A tryptophan sat at the edge of a long loop on the target, a threonyl-tRNA synthetase editing domain-containing protein from Actinoallomurus, and the starting nanobody rested against both. All structures and binding outcomes here were computed, not measured.

Target: MKILCLECRATEYVLEYPTQSSVELENTALPSLNWDHCLLLLVTIEPGDSKKVRHAAKAVRRVFRKTNAKSIVINGFAHLSHTLASIEESHQAIAALRDRLMESIPCQVEMTPFGWQKSFKLDVMGNSGSQRFIHV

Starting nanobody: QVQLQESGGGLVQAGGSLRLSCAASGRTSGIYVMAWFRQTPGKEREFVAAIKWDDDSTLYADSVKGRLTISRGNAKNTVSLQMNVLKPDDTAVYYCAAVQVRDGRLKFYWGQGTQVTVSS

The two are predicted to dock like this:
Amino acid sequence: MKILCLECRATEYVLEYPTQSSVELENTALPSLNWDHCLLLLVTIEPGDSKKVRHAAKAVRRVFRKTNAKSIVINGFAHLSHTLASIEESHQAIAALRDRLMESIPCQVEMTPFGWQKSFKLDVMGNSGSQRFIHV
Amino acid sequence: QVQLQESGGGLVQAGGSLRLSCAASGRTSGIYVMAWFRQTPGKEREFVAAIKWDDDSTLYADSVKGRLTISRGNAKNTVSLQMNVLKPDDTAVYYCAAVQVRDGRLKFYWGQGTQVTVSS
């Protein structure tokens, strides 16, 4: 499992195209949403990564403690690996990571809508610990 | 509520062409994206093409690039899928989908599907 962690002053997504037919598309998803002062997690799921969610959550907690982020935003991101899990395994593993982080970190933890190609506006901070990579 | 009606499916020989159409009716204000998906028996629906309603920008699945073209129809709330150089592997039920922004949220609608059969 590969996670790019970005401490953002501001984060915004816009849903562009619904591309994932194997995942039930959320009928109540917001077409755009933004956050102030969040830790953005760009998460790539590799085959078998469902077994690594607990370890990944522990690593994310360590990164979060080095930031001033108020919340965590999790976004599925297929571009950190050449070897990708199935769409269904990826969705399930990311949702499990969200649930684990909600249990272990005293902040709001949100997942962006899955099954969409998105555009982003990111204002990434340059402090020590603001930009970290996790490989588990 | 949005209702979608596909048309233009049928039987065609390999190398042939078809034009599919999808008309949206009902409460169509706030349509955000229209798309085509396809499904063969025993497989998941797969993405084919999409068009954004605001700027007509398009996205295609790699398997159909250069052969299939999505466009806005001349009739209100209509999209077309021009299908050229058809292959037996293009045989599927083709579904129209629409995504509407309503009350600040996305709502997803599906058509009933139209059969495309490509014979060798």
């Amino acid at each position: 499992m590969k996670i790019l962690c970005l401490e953002c002053r501001a984060t915004e997504y816009v849903l562009e195209y619904p591309t994932q037919s194997s995942v039930e598309l959320e009928n109540t998803a917001l077409p755009s949403l933004n956050w102030d002062h969040c830790l953005l997690l760009l998460v790539t799921i590799e085959p078998g990564d469902s077994k690594k969610v607990r370890h990944a959550a522990k690593a994310v907690r360590r990164v979060f403690r080095k930031t001033n982020a108020k919340s965590i935003v999790i976004n599925g991101f297929a571009h950190l690996s050449h070897t990708l899990a199935s769409i269904e395994e990826s969705h399930q593993a990311i949702a499990a990571l969200r649930d684990r982080l909600m249990e272990s970190i005293p902040c709001q933890v949100e997942m962006t809508p899955f099954g969409w190609q998105k555009s982003f506006k990111l204002d990434v901070m340059g402090n020590s610990g603001s930009q970290r990579f996790i490989h588990v | 509520q949005v209702q979608l009606q596909e048309s233009g499916g049928g039987l065609v020989q390999a190398g042939g062409s078809l034009r599919l159409s999808c008309a949206a009716s009902g409460r169509t204000s706030g349509i955000y994206v229209m798309a085509w998906f396809r499904q063969t028996p025993g497989k998941e629906r797969e993405f084919v093409a999409a068009i954004k309603w605001d700027d007509d920008s398009t996205l295609y699945a790699d398997s159909v690039k250069g052969r299939l073209t999505i466009s806005r129809g001349n009739a209100k709330n209509t999209v077309s899928l021009q299908m050229n150089v058809l292959k037996p592997d293009d045989t599927a039920v083709y579904y129209c989908a629409a995504v509407q922004v309503r009350d600040g949220r996305l709502k997803f609608y599906w058509g009933q599907g139209t059969q495309v059969t490509v014979s060798s």

That tryptophan was the target's Trp116, and the loop ran from Pro18 to Pro31. Numbering is sequential along each chain, with no antibody scheme. Mutations are always in the nanobody, and the starting design was the first lead.

## Step 1: positions 57 and 104

What Ser57 to Gly plus Gly104 to Lys did to predicted binding was weaken it. Ser57 in CDR2 had hydrogen-bonded to target Tyr17, while Gly104 in CDR3 grazed target Leu30 and Pro31. Glycine has no hydroxyl to offer, but without a reliable pose the cause stayed open. Neither mutation was kept.

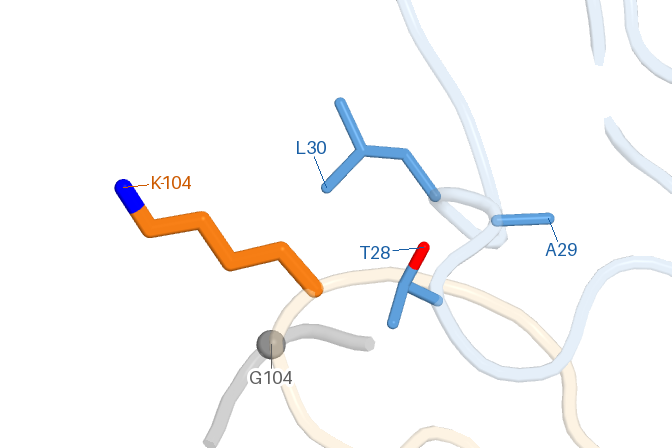
Gly104 to Lys, overlaid on the earlier pose near target Thr28, Ala29 and Leu30, with the old side chain gray, the new one orange and target residues blue. Only one of the repeated predictions is pictured each time, with dashes for its possible hydrogen bonds; the text counts only contacts that most of the models share.

## Step 2: positions 32, 103 and 104

Next came Tyr32 to Asn, Asp103 to Gly and Gly104 to Arg, which badly hurt predicted binding. Asp103 had made no steady contact, but Tyr32 in CDR1 had hydrogen-bonded to the target's Leu15 backbone and packed against its Pro31. Asparagine may have been too short for both jobs, though no trustworthy pose emerged.

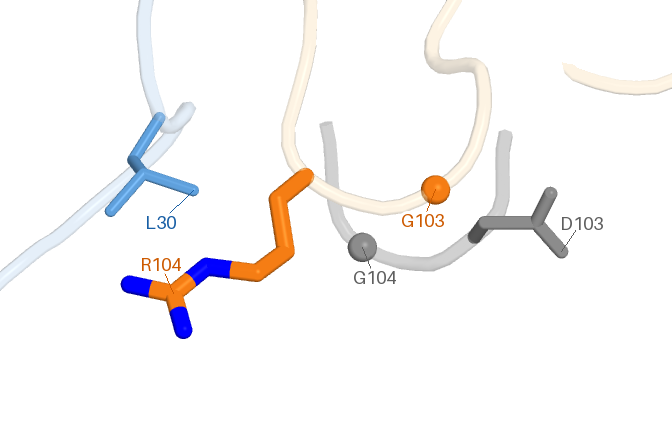
Gly104 to Arg and Asp103 to Gly, with target Leu30.

## Step 3: positions 57 and 108

With Ser57 to Gly and Phe108 to Trp, predicted binding improved. Phe108 in CDR3 had packed against target Pro18, Leu25 and Trp116, with a backbone hydrogen bond to Asn27. Tryptophan kept Pro18 and Trp116 and traded the others for Ser22. Gly57 only brushed target Tyr17, but nanobody Phe47 gained a backbone hydrogen bond to target Gln20, and nanobody Ala50 met target Pro18.

The broader ring plausibly suited the proline and tryptophan surfaces, although neither mutation was tested alone. Both entered the current lead.

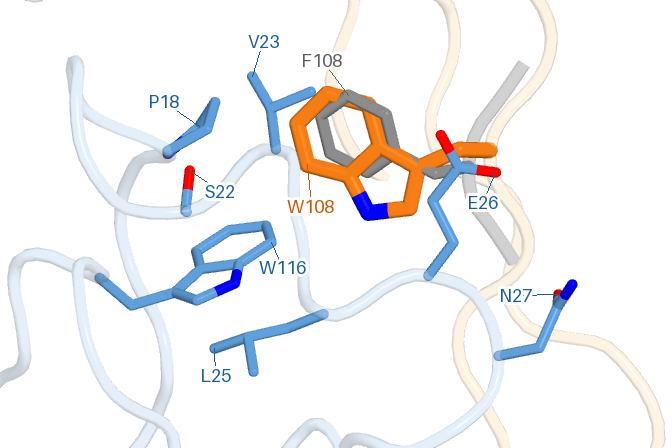
Phe108 to Trp, with target Pro18, Ser22, Leu25, Asn27 and Trp116.

## Step 4: positions 32, 57 and 108

Per the model, Tyr32 to Arg, Gly57 to Ser and Trp108 to Leu probably lowered affinity a great deal. Neither Arg32 nor Leu108 held a steady contact, and the nanobody's backbone hydrogen bonds to target Gln20 disappeared. Ser57 bonded to target Tyr17 again and some new packing appeared elsewhere, but apparently that could not replace two aromatic rings.

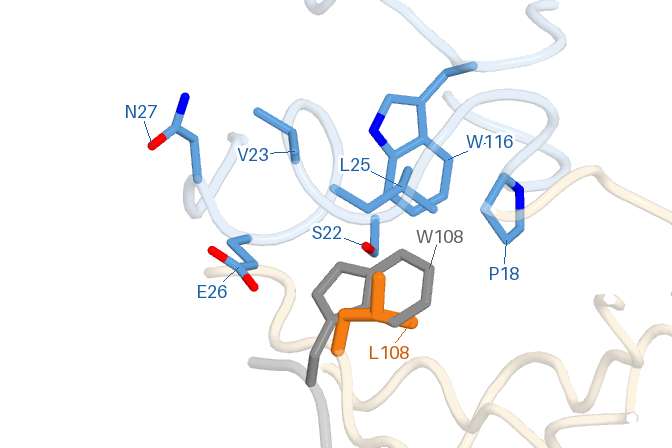
Trp108 to Leu, with target Pro18, Ser22, Leu25 and Trp116.

## Step 5: positions 52, 104 and 105

Here's what Lys52 to Arg, Gly104 to Lys and Arg105 to Tyr did: they raised predicted affinity. Arg52 in CDR2 kept the salt bridge to target Glu16 and added a hydrogen bond to Tyr17, as its branched tip allows. Arg105 had packed only on target Leu30, whereas Tyr105 also covered Asn27 and Thr28, perhaps because a flat ring lies well along a loop. Lys104 barely reached the target.

The credit could not be divided, and all three joined the current lead.

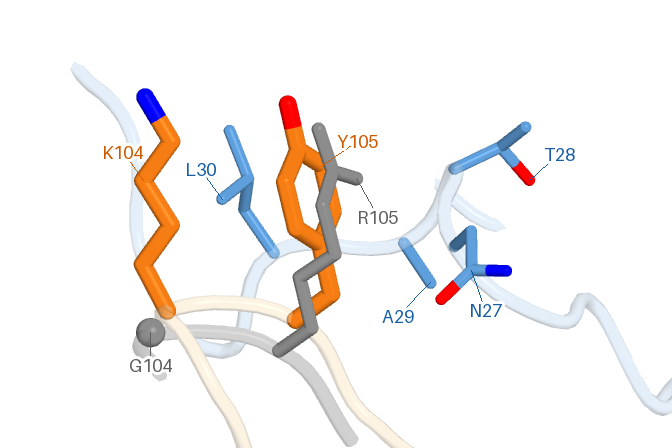
Arg105 to Tyr and Gly104 to Lys, along target Asn27, Thr28, Ala29 and Leu30.

## Step 6: positions 33 and 108

Val33 to Gln and Trp108 to Leu, placed in the current lead, shifted predicted binding sharply for the worse. Val33 in CDR1 had packed on target Pro18, as had Trp108, which by now also touched target Ser22, Glu24 and Trp116. No dependable pose resulted, but a polar amide and a smaller side chain presumably covered that proline poorly.

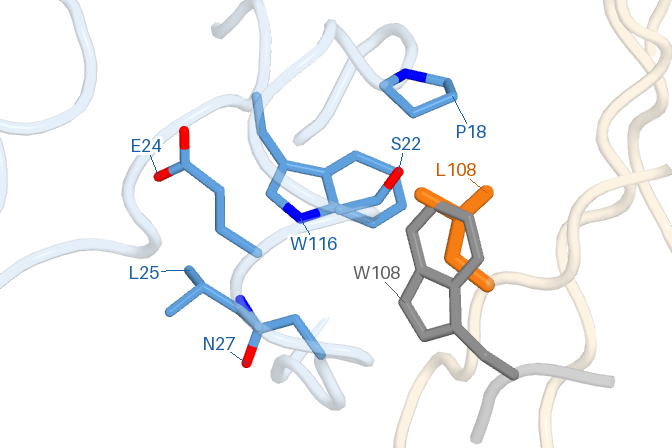
Trp108 to Leu, with target Pro18, Ser22, Glu24 and Trp116.

## Step 7: positions 99 and 106

What Val99 to Ala and Leu106 to Ala did was greatly weaken predicted binding. Both CDR3 residues had packed on target Trp116. Leu106 also lay against target Ala29 and Pro31, with a backbone-to-backbone hydrogen bond to Ala29. The variant could not be placed with confidence, and trimming both to methyl groups likely left this hydrophobic patch underfilled.

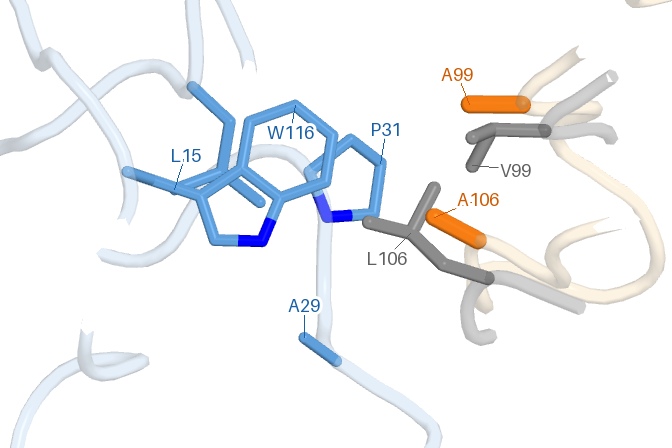
Leu106 to Ala and Val99 to Ala, with target Leu15, Ala29, Pro31 and Trp116.

## Step 8: positions 57, 105 and 108

Now take Gly57 to Asp, Tyr105 to Phe and Trp108 to Phe. They hurt predicted binding severely and left no convincing pose. The set put a charge beside target Tyr17, removed a hydroxyl from the ring on target Asn27, Thr28 and Leu30, and shrank the ring on target Trp116. Phe108 had made good contacts in the starting design, so it may not have been the whole problem.

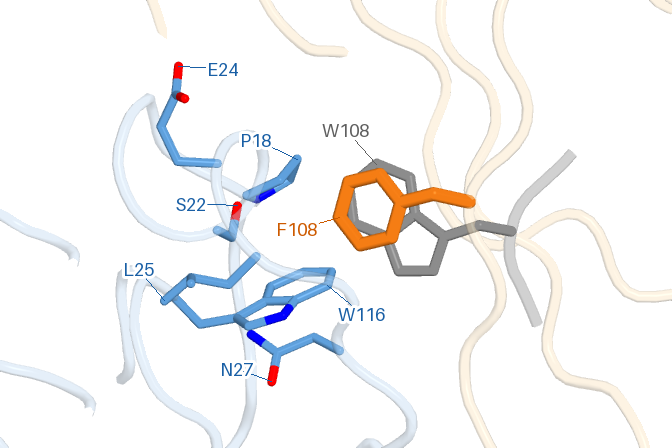
Trp108 to Phe, with target Pro18, Ser22, Glu24 and Trp116.

## Step 9: positions 33 and 108

With Val33 to Ser and Trp108 to Tyr, predicted binding deteriorated steeply, and the placement was uncertain. Both original residues had packed on target Pro18. Serine offers little nonpolar surface and tyrosine is narrower than tryptophan, so either could have loosened that fit.

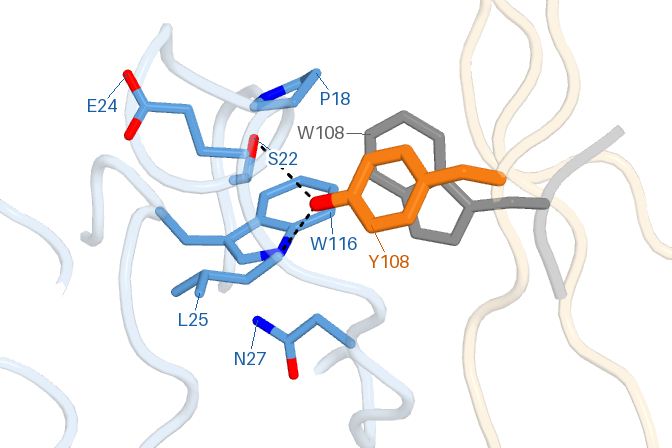
Trp108 to Tyr, with target Pro18, Ser22, Glu24 and Trp116.

## Step 10: positions 32, 104 and 108

Per the model, Tyr32 to Leu, Lys104 to Phe and Trp108 to Ile probably cut affinity heavily. There was no reliable pose to inspect. Lys104 had been peripheral, but leucine could not supply Tyr32's side-chain hydrogen bonding near target Leu15, and isoleucine lacked Trp108's broad face. Hydrophobicity alone seemed insufficient.

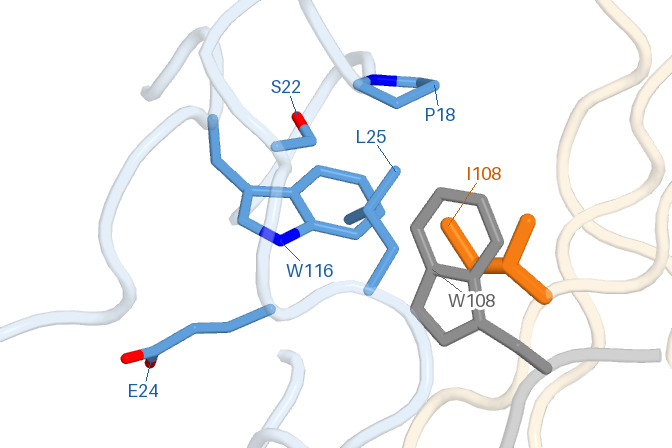
Trp108 to Ile, with target Pro18, Ser22, Glu24 and Trp116.

## Step 11: positions 104 and 105

Here's what Lys104 to Arg and Tyr105 to Arg did: they lowered predicted affinity. Arg104 stayed as marginal as lysine had been. Arg105 merely skimmed target Thr28, Ala29 and Leu30 in place of the tyrosine's packing, and nanobody Trp108 lost target Ser22 and Glu24. That suggested the ring at 105 helped seat CDR3 along this uncharged stretch.

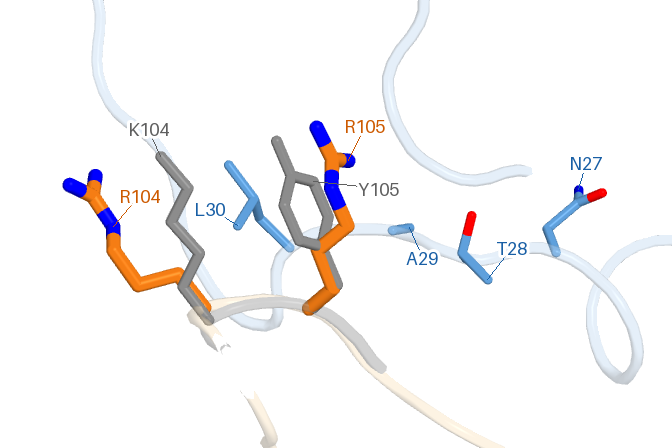
Tyr105 to Arg and Lys104 to Arg, along target Asn27, Thr28, Ala29 and Leu30.

## Step 12: positions 32, 101 and 105

Tyr32 to Pro, Val101 to Pro and Tyr105 to Ser, placed in the current lead, made predicted binding much weaker. Tyr32 and the CDR3 residue Val101 had both packed on target Pro31, with Tyr105 on neighboring Leu30. No clear pose formed. Losing two rings probably cost packing, and the prolines may have distorted the nanobody's loops.

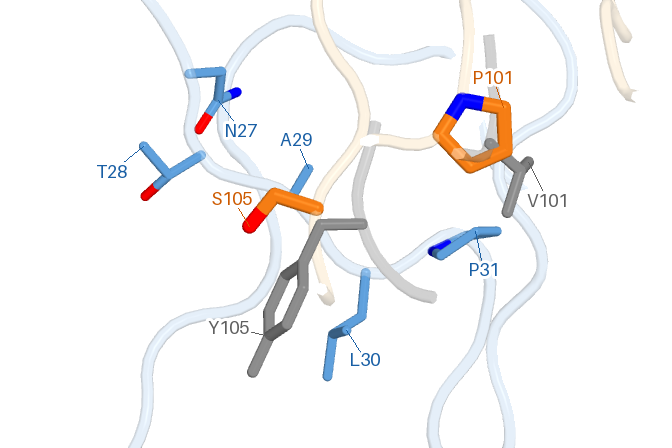
Tyr105 to Ser and Val101 to Pro, along target Asn27 through Pro31.

## Step 13: positions 52 and 59

What Arg52 to Ala and Leu59 to Met did was weaken predicted binding drastically. Met59 in CDR2 preserved leucine's packing on target Tyr17 and Gln117. Ala52 lost the salt bridge to target Glu16 and hardly touched Tyr17, and nanobody Thr58 lost its backbone hydrogen bond to that tyrosine. New packing on target Val23 did not compensate, making the missing arginine the likelier cause.

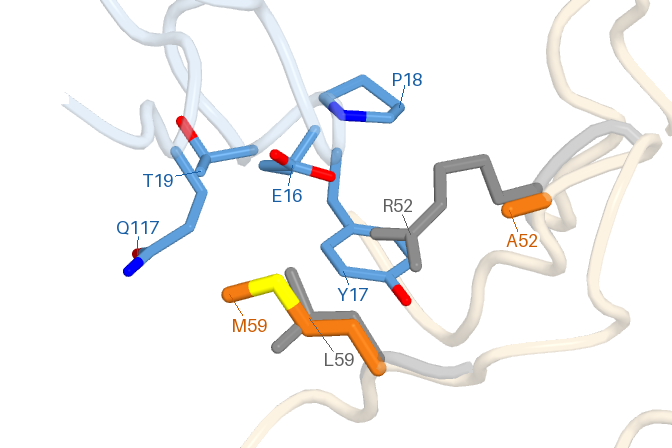
Leu59 to Met and Arg52 to Ala, with target Glu16, Tyr17 and Gln117.

## Step 14: positions 52, 104 and 105

Consider Arg52 to Phe, Lys104 to Arg and Tyr105 to Phe. They did major harm to predicted binding, and no credible pose remained. Phenylalanine could not reproduce Arg52's bonds to target Glu16 and Tyr17, which fit the alanine result. The gentler swaps beside target Leu30 could not be judged separately.

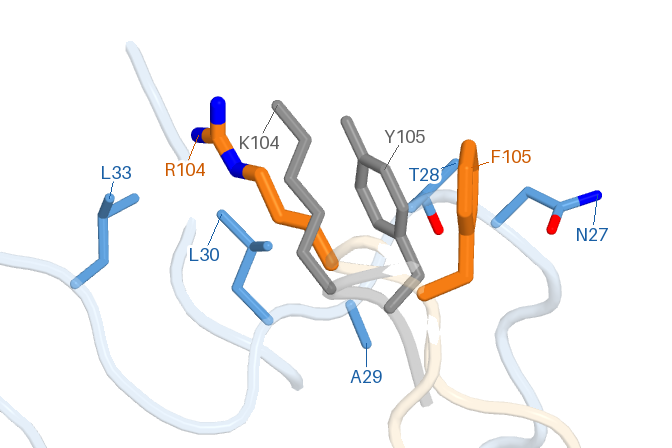
Tyr105 to Phe and Lys104 to Arg, overlaid on the earlier pose near target Asn27 through Leu30.

## Step 15: positions 57 and 106

With Gly57 to Ile and Leu106 to Ile, predicted binding deteriorated dramatically, without a settled pose. Isoleucine might have crowded target Tyr17, which Gly57 had just brushed. At 106, branching nearer the backbone might have disturbed the fit against target Ala29, Pro31 and Trp116.

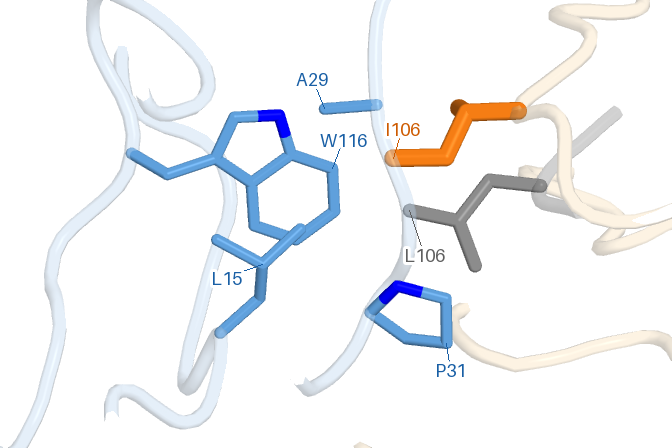
Leu106 to Ile, with target Leu15, Ala29, Pro31 and Trp116.

## What the target wanted

The best design came from step 5 and carried Lys52 to Arg, Ser57 to Gly, Gly104 to Lys, Arg105 to Tyr and Phe108 to Trp. Its predicted binding was far better than the start's, with a moderately confident interface.

Final nanobody: QVQLQESGGGLVQAGGSLRLSCAASGRTSGIYVMAWFRQTPGKEREFVAAIRWDDDGTLYADSVKGRLTISRGNAKNTVSLQMNVLKPDDTAVYYCAAVQVRDKYLKWYWGQGTQVTVSS

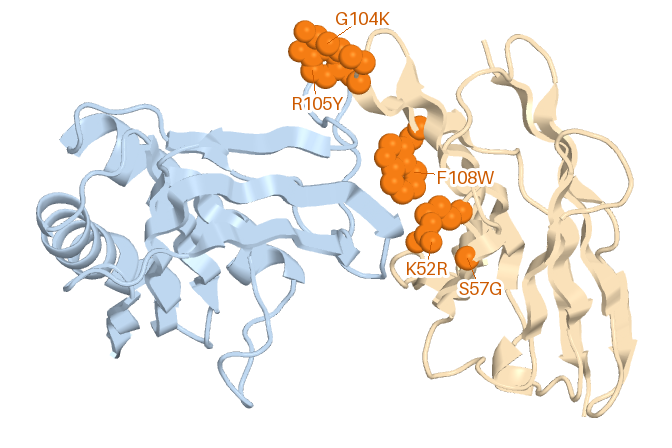
The final complex, with the target pale blue, the nanobody pale orange and side chains that differ from the start as orange spheres.

Because mutations came in groups, preferences at single positions were inferences. The predictions favored a hydrophobic center, with nanobody Trp108 spanning target Pro18 and Trp116, Val33 on the proline, and Val99 and Leu106 on the tryptophan. Around it, they favored tyrosines at nanobody positions 32 and 105 for the target's Leu15 and its Asn27 to Pro31 stretch, and a long positive side chain at 52, preferably arginine, for target Glu16 and Tyr17. Nanobody position 57 appeared best kept small, while 104 contributed little direct contact.

The predictions argued against shrinking the ring at 108, making 33 polar, shortening or reshaping Leu106, replacing either tyrosine, and removing the charge at 52.